The target was the flagellar protein FliS from Paracoccaceae.

Target sequence: MNANAAISSYTEIQNQTRSDEDTGFNVVSTALNKLEKSLDLLQTSTNSLEREKAFQASLLTLYFLQKSLDFKSQGDLAISLFRLYEFCRIKVIENGINGSNDNHEIKKCHFFIKEILLAWELSRDK

Starting minibinder: ERGKARRLILAAMYPPSVGVGFFLAGGSSSSSSSSDSESDEKRRELAEEVSDNASSEEYALQWFRDTKKMMKSIFDSQ

Predicted structure:
Amino acid sequence: MNANAAISSYTEIQNQTRSDEDTGFNVVSTALNKLEKSLDLLQTSTNSLEREKAFQASLLTLYFLQKSLDFKSQGDLAISLFRLYEFCRIKVIENGINGSNDNHEIKKCHFFIKEILLAWELSRDK
Amino acid sequence: ERGKARRLILAAMYPPSVGVGFFLAGGSSSSSSSSDSESDEKRRELAEEVSDNASSEEYALQWFRDTKKMMKSIFDSQ
């Protein structure tokens, strides 16, 4: 009699827990993908409006990623990520909107973010 | 367990106080329920460090390598 109710309760609890973790992972994945795409457009777009939008998206997304870091639970990783994001933010500010399409600093930032995104996505399947 | 490494990395990169609506709405959330003053001071210290050294390609590469190494280490531990 009570076995079916107990099973339903366990399943509901487990689904809620997985949903919370999946939501957080998807938020970071979305932010990293948006940042990667925006940095790519800064390098490759010849449309000034598109470049301006990509510049704004890059800075907003970097701000979000930096504000979301938790230095208490995994402080060394959070510190390391903050440094990398801040480097990218500085280079986007210096070179992003009025720089040339062949700007090596933006290309370097784009490479770093792509590699972080790849590492992040690999963590999902393990 | 598989999800343990994912939770550790996620905890570093996305604390539960930051909601999906914050990101989708363009980051206008003003939530500050965690240890904001200590974290803000740390962010300011790190930003100054990076600003002072951002012209050095060696530091940028080191920061990148350290980040990848830590993510792999957490991922590979159990």
């Amino acid at each position: 009699m009570n076995a079916n109710a107990a099973i339903s309760s366990y399943t509901e609890i487990q689904n809620q827990t997985r949903s919370d973790e999946d939501t957080g992972f998807n938020v970071v994945s979305t932010a990293l993908n948006k940042l990667e795409k925006s940095l790519d457009l800064l390098q490759t777009s010849t449309n000034s409006l598109e470049r301006e939008k990509a510049f704004q998206a890059s800075l907003l997304t970097l701000y979000f990623l930096q504000k979301s870091l938790d230095f208490k639970s995994q402080g060394d990783l959070a510190i390391s990520l903050f440094r990398l994001y801040e480097f990218c933010r500085i280079k986007v500010i210096e070179n992003g909107i009025n720089g040339s399409n062949d700007n090596h600093e933006i290309k370097k930032c784009h490479f770093f973010i792509k590699e972080i995104l790849l590492a992040w996505e690999l963590s999902r399947d393990k | 367990e598989r999800g343990k490494a994912r939770r550790l990395i996620l905890a570093a990169m996305y604390p539960p106080s930051v909601g999906v609506g914050f990101f989708l709405a363009g980051g206008s959330s003003s939530s500050s329920s965690s240890s904001d003053s200590e974290s803000d001071e740390k962010r300011r210290e790190l930003a100054e460090e990076v600003s002072d050294n951002a012209s050095s390609e060696e530091y940028a590469l080191q920061w990148f390598r350290d980040t990848k190494k830590m993510m792999k280490s957490i991922f590979d531990s159990q």

Nothing here was measured experimentally: both structures and binding effects are computational predictions.

The first variant combined F23W, W63E and F64N, and predicted affinity fell. In the binder's fourth helix, Phe64 had rested against the target's Leu84, Phe111, Phe112 and Glu115; asparagine kept only Leu84 and Phe112. Binder Glu63 gained a salt bridge to target Arg83 but gave up the tryptophan's contact with Phe87, and the pose shifted. Losing this aromatic packing probably outweighed the gains of binder Trp23, which included a hydrogen bond to target Thr61.

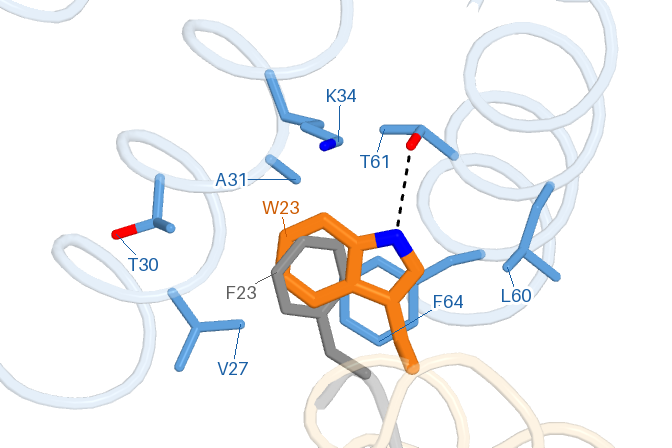
F23W near target Thr30, Thr61 and Phe64, with the old side chain gray, the new one orange and target residues blue. The close-ups each come from a single predicted structure, whose polar contacts are dashed; the text follows the consensus of the predictions, so the two can differ.

With F22I, A47P and K68R, the modelled interface deteriorated sharply. The binder could not be placed reliably, so its new contacts were unknown. In the parent, still the starting design, Ala47 lay in helix 3 against target Phe82 and Glu86. Proline disrupts helical hydrogen bonding, making it a plausible but unproven culprit.

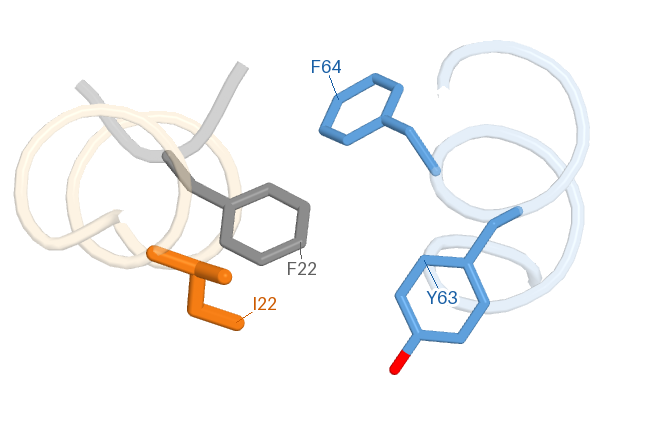
F22I laid onto the parent's pose, beside target Tyr63 and Phe64.

The variant carrying L10P, E49D, F64Y and F75K was inferior by the score. Proline in helix 1 lost the leucine's contacts with target Glu21, Gly24 and Trp120, binder Lys75 lost target Ser123, and the pose moved. Binder Asp49 preserved the salt bridge to target Arg83, while the tyrosine traded contact with target Leu84 for a hydrogen bond to Glu115. Binder Ile9 and Ala12 also lost packing, which suggested a disturbed first helix.

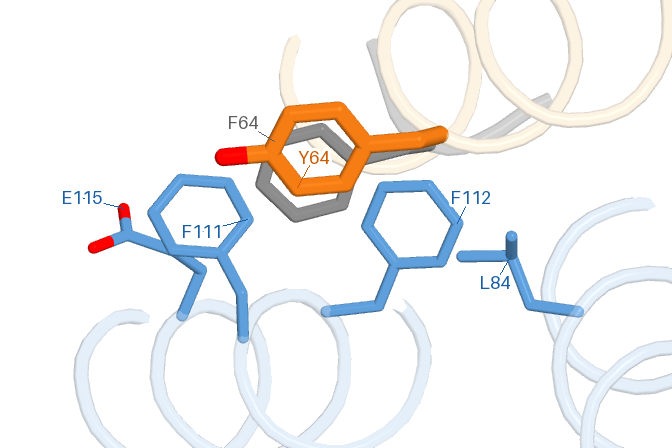
F64Y among target Leu84, Phe111, Phe112 and Glu115.

I9Y, M13K, F22I and E49I together lowered predicted affinity greatly. Binder Met13 had nestled among target Val28, Leu81 and Trp120, whereas lysine found no stable partner. The binder shifted, and its residue 9 moved from target Trp120 to Phe55. The cost of putting a charge in a hydrophobic site may have driven this, although the salt bridge from binder position 49 and the packing from position 22 vanished too.

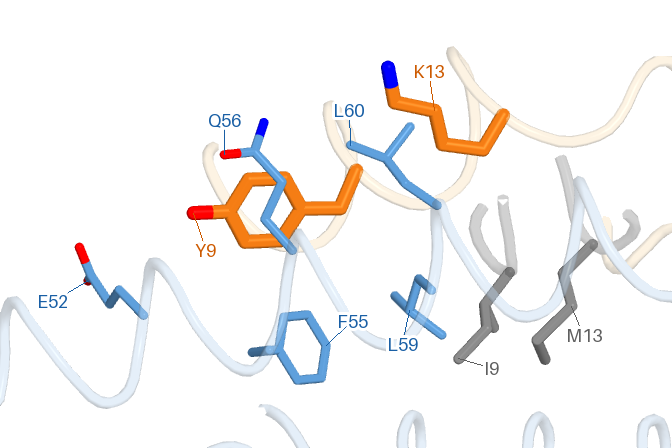
M13K and I9Y near target Phe55, Gln56 and Leu59, with the old binder laid onto the new pose.

Next came M13L, V50W and A54V, a variant far inferior by the score. No dependable pose emerged. The parent's Val50 had fitted against target Arg83, Glu86 and Phe87, and its loop residue Ala54 against target Ile90. Enlarging both may have crowded this stretch, but there were no contacts to check that against.

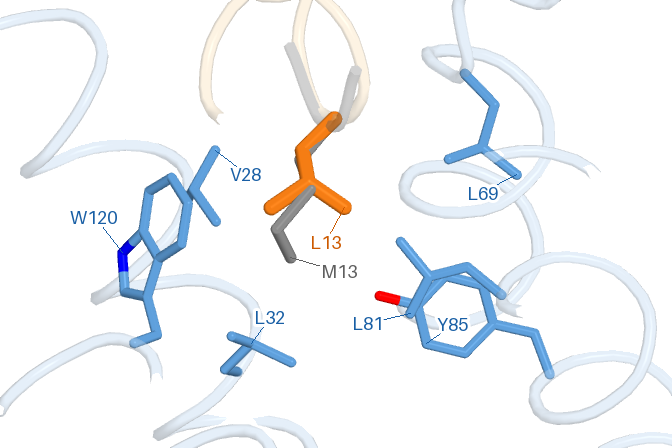
M13L with target Val28, Leu81 and Trp120.

With I9L, Y14G, F23L and S32E, predicted affinity rose. Binder Leu9 kept the contact with target Trp120, and Leu23 in helix 2 reached target Val27 as well as Thr30. Loop residue Tyr14 had covered target Gly24, Val27, Val28 and Phe64, while glycine merely grazed Ser68; binder position 32 stayed unengaged. Farther away, binder Arg43 gained a hydrogen bond to the backbone of target Gln66. A more flexible loop may have let the binder settle differently, but no replacement could be credited alone. This variant became the parent.

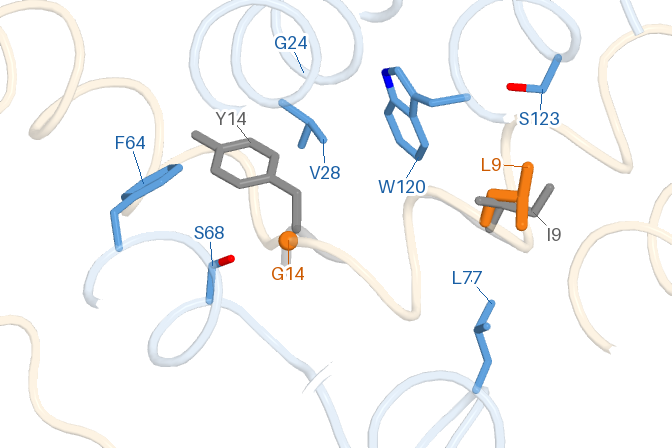
Y14G and I9L with target Val28, Phe64, Ser68 and Trp120.

On that background, M13L, E57R, L61D and F64M made the modelled interface deteriorate. Binder Glu57 had formed a salt bridge with target Lys108, which the like-charged arginine hardly contacted. Binder Asp61 took over the bridge but surrendered the leucine's packing on target Phe112, and Met64 fell short of target Phe111. Thinner coverage of these two rings offered one explanation, despite binder Leu13 adding a contact with target Trp120.

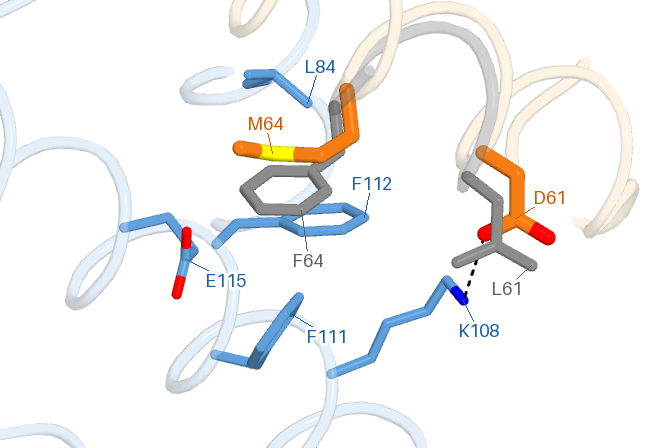
F64M and L61D facing target Lys108, Phe111 and Phe112.

Predicted affinity fell with K4R, R43Q, L46I and E49N. Binder Arg4 kept its backbone hydrogen bond to target Lys126, so the trouble more likely lay in helix 3. There, Gln43 lost the arginine's hydrogen bonds to the backbone of target Gln66 and Lys67, Ile46 exchanged target Phe71 for Arg83, and neutral Asn49 lost the salt bridge to that same target arginine.

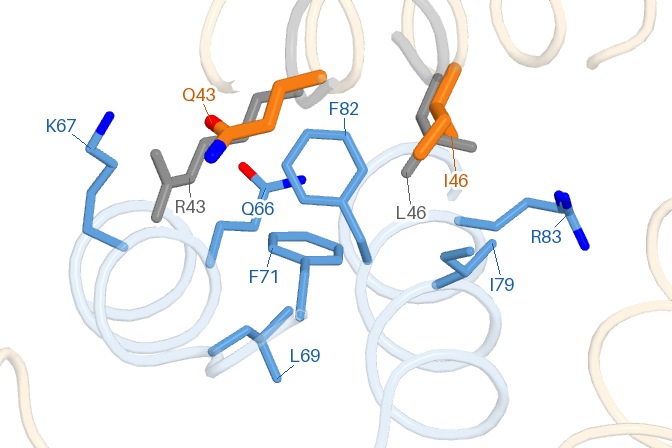
R43Q and L46I near target Gln66, Lys67, Phe71 and Phe82.

F22L, D40S and K68L left predicted affinity essentially unchanged, and the parent was retained. Binder Leu22 lost contact with target Phe64, and the salt bridges from binder Asp40 to target Lys67 and binder Lys68 to target Glu115 disappeared. The leucine at 68 instead lay against target Glu115 and Ile116. Either that packing compensated, or the lost interactions contributed little.

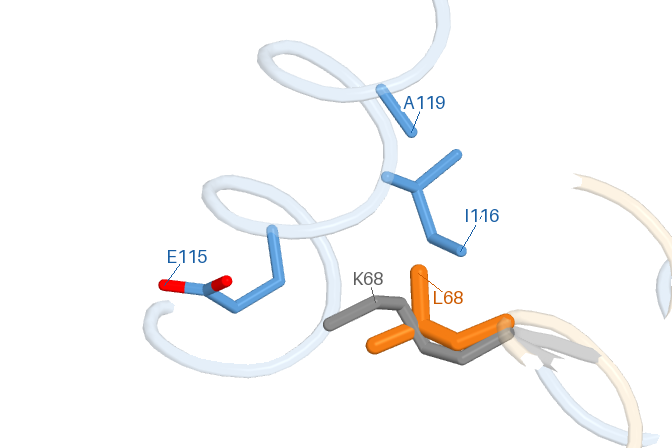
K68L beside target Glu115, Ile116 and Ala119.

The combination P15E, G27F, A60G and I74L proved inferior by the score. Binder Ala60 had leaned on target Phe87, which glycine only brushed. The other three positions made little or no contact before or after. Glycine both removes a methyl group and tends to loosen a helix, which could have mattered in helix 4, but the contacts gave only a weak explanation.

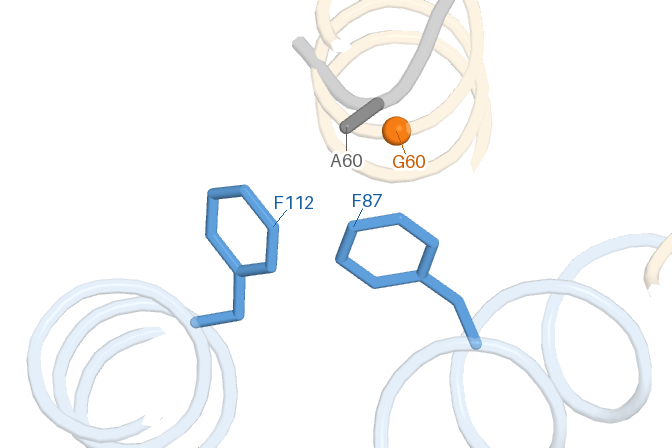
A60G next to target Phe87 and Phe112.

After F22T, S35N and R43Y, the modelled interface deteriorated. Binder Tyr43 still met target Lys67 and Phe82, but lost Phe71 and the hydrogen bonds to the target backbone. Binder Thr22 no longer reached target Phe64, and binder Asp40 lost its salt bridge. Similar losses at 22 and 40 had been tolerated earlier, which pointed toward the arginine, whose guanidinium group is well suited to binding backbone carbonyls.

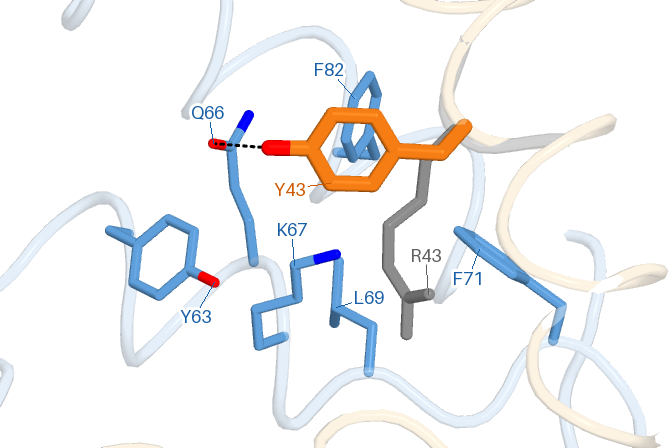
R43Y with target Gln66, Lys67, Phe71 and Phe82.

K4Q, R6M, A54F and S55Y brought a steep fall in predicted affinity. In helix 1, Arg6 had made a salt bridge to target Asp22 and a hydrogen bond to the backbone of target Arg124; methionine retained only packing on target Phe25. Binder Gln4 lost the backbone link to target Lys126, and binder Phe54 lost the alanine's hold on target Ile90 and Lys91. A new hydrogen bond from binder Tyr55 to target Glu94 apparently could not offset loosening at two sites.

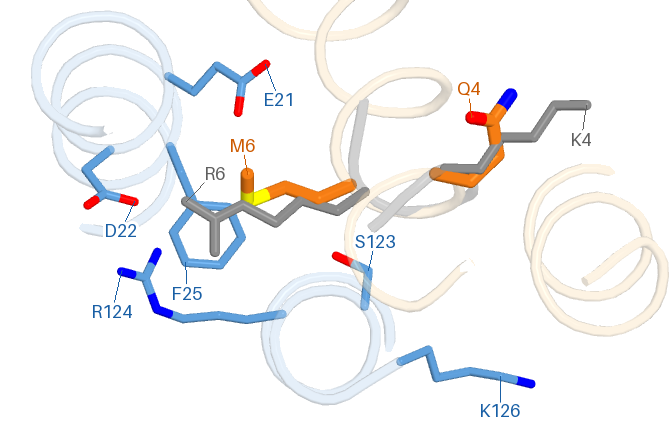
R6M and K4Q near target Asp22, Phe25, Arg124 and Lys126.

A variant with F22P, A54E and I74L was inferior to the parent by the score. Proline in helix 2 removed the contact with target Phe64. Binder Glu54 only skimmed target Lys91, forming no salt bridge despite the opposite charges, and lost the alanine's packing and backbone hydrogen bond. Binder position 74 remained peripheral. The loop may have needed a small residue at 54 to bring its backbone close.

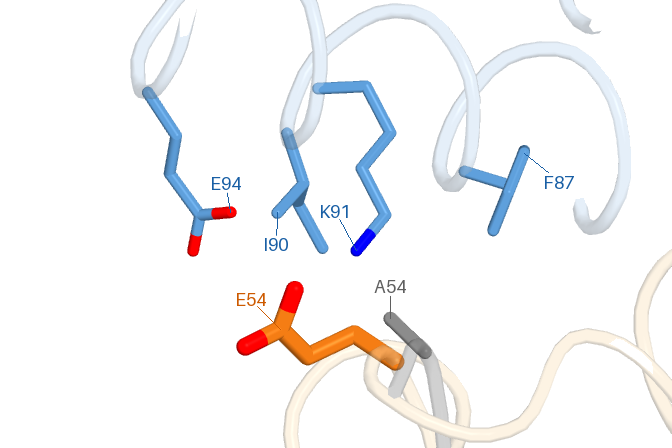
A54E beside target Ile90, Lys91 and Glu94.

The modelled interface deteriorated severely with F22Y, L46A, F64N and D66G. The prediction gave no trustworthy arrangement. In the parent, Leu46 had covered target Phe71, Ile79 and Phe82, and binder Phe64 the patch around target Phe112. Stripping hydrophobic bulk from both helices, while adding a glycine to helix 4, plausibly removed too much support.

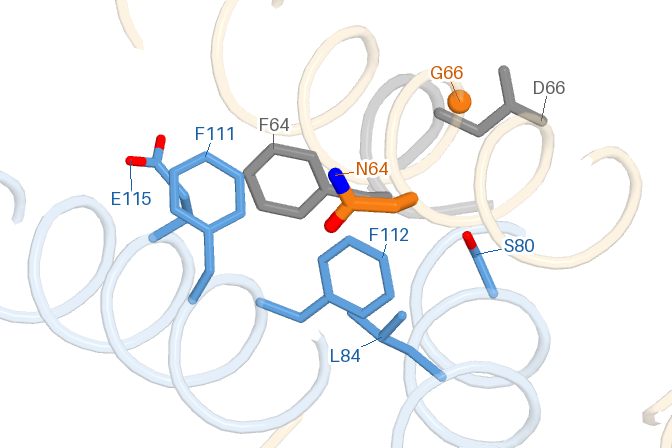
F64N and D66G with target Ser80, Leu84, Phe111 and Phe112.

K42R, A54E, S55I and D66E gave a variant far inferior by the score. Binder Arg42 kept target Phe71 but lost Ile79, binder Glu54 disengaged, and position 66 stayed marginal. Binder Ile55 now lay against target Phe87, Ile90 and Lys91, while binder Val50 and Trp63 both lost that phenylalanine. The new packing may have come at the expense of more useful contacts.

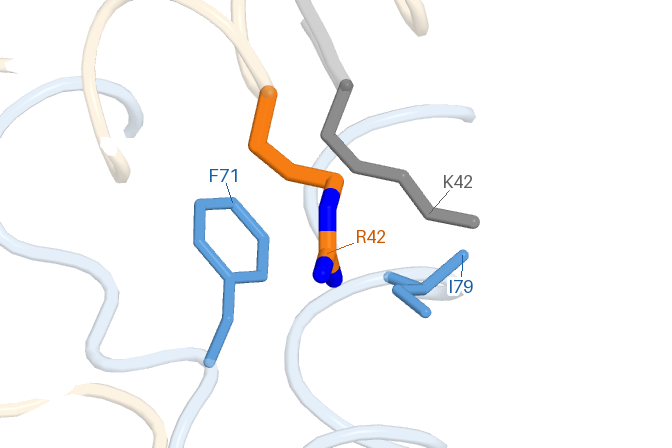
K42R alongside target Phe71 and Ile79.

With A5V, L9A, A47L and F64Y, predicted affinity fell sharply. In helix 1, Val5 lost the backbone hydrogen bond to target Lys126, and the shortened Ala9 no longer reached target Trp120. Binder Leu47 and Tyr64 kept their predecessors' partners, the tyrosine adding a hydrogen bond to target Glu115, but binder Ala54 came away from target Ile90 and Lys91. The losses in helix 1 and this loop seemed the likeliest causes.

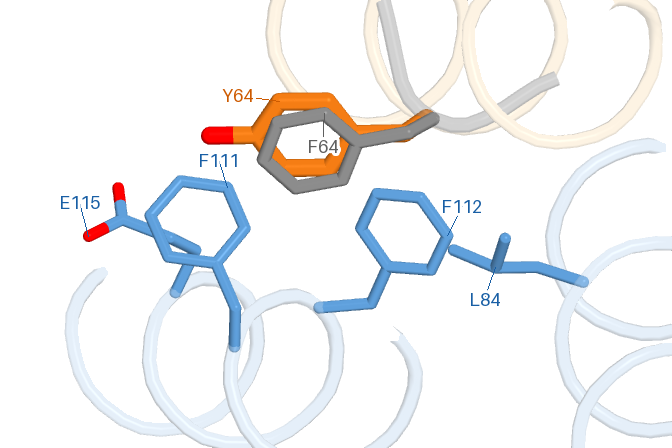
F64Y surrounded by target Leu84, Phe111, Phe112 and Glu115.

With G19S, S30A and F75I, the modelled interface improved. Near the end of helix 4, Phe75 had touched target Leu122 and Ser123, whereas isoleucine sat against Ala119 and Ser123. Neither binder Ser19 nor Ala30 made a lasting contact, though binder Leu23 gained one with target Phe64. The compact isoleucine may have suited those small target side chains, but indirect effects of the other replacements were also possible. All three were carried into the new parent.

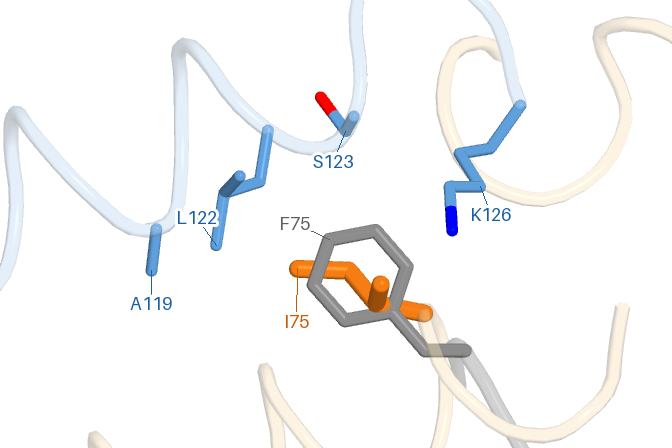
F75I near target Ala119, Leu122 and Ser123.

L10M, S35D, K42R and L46V produced a variant about level with that parent by the score, and it was not adopted. Binder Met10 added target Phe25 to Gly24 and Trp120, while the shorter binder Val46 lost target Phe71 and Ile79. Binder Arg42 still covered those two, as lysine had, and Asp35 made no persistent contact. Gains and losses may have cancelled.

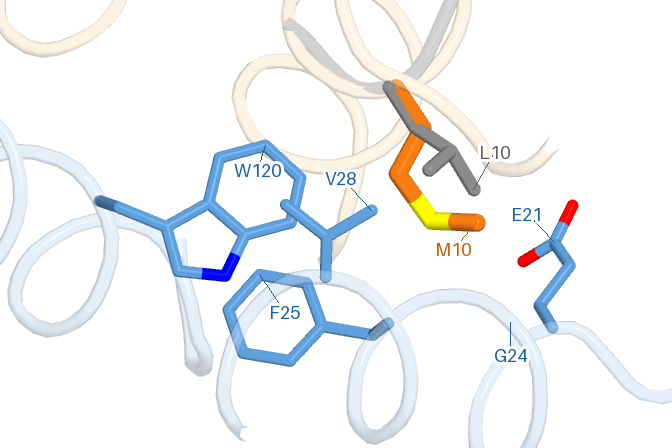
L10M with target Gly24, Phe25 and Trp120.

The best design overall carried I9L, Y14G, G19S, F23L, S30A, S32E and F75I. It was far superior to the start by the score, with a confidently predicted interface.

Final sequence: ERGKARRLLLAAMGPPSVSVGFLLAGGSSASESSSDSESDEKRRELAEEVSDNASSEEYALQWFRDTKKMMKSIIDSQ

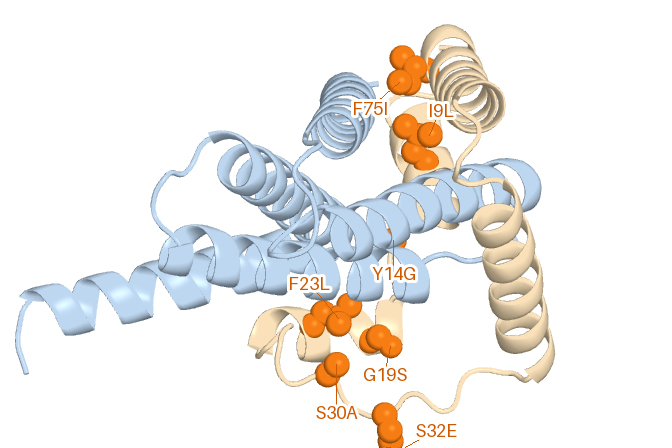
The final complex, with the target pale blue, the binder pale orange and side chains that differ from the start as orange spheres.

Because replacements always came in groups, the lessons for single positions are inferences. The predictions favored hydrophobic coverage of three areas of FliS. Binder Leu9, Leu10, Met13 and Met71 gathered around target Trp120, with Ile75 nearby. Binder Leu46, Val50 and Trp63 covered the target surface running from Phe71 and Phe82 to Phe87. Binder Leu61 and the aromatic Phe64 covered the patch around target Phe112.

Around these, the predictions favored binder Arg6 for target Asp22, binder Arg43 for the target backbone at Lys67, an acid at binder 49 for target Arg83, and small alanines at binder 5, 47, 54 and 60. Binder Thr67 hydrogen-bonded to target Ser80 but was never varied. Large aromatics were dispensable at binder 14, 23 and 75. The predictions disfavored variants with proline or new glycine in helices, charged or small polar residues in the hydrophobic sites, or anything larger than alanine at binder 54.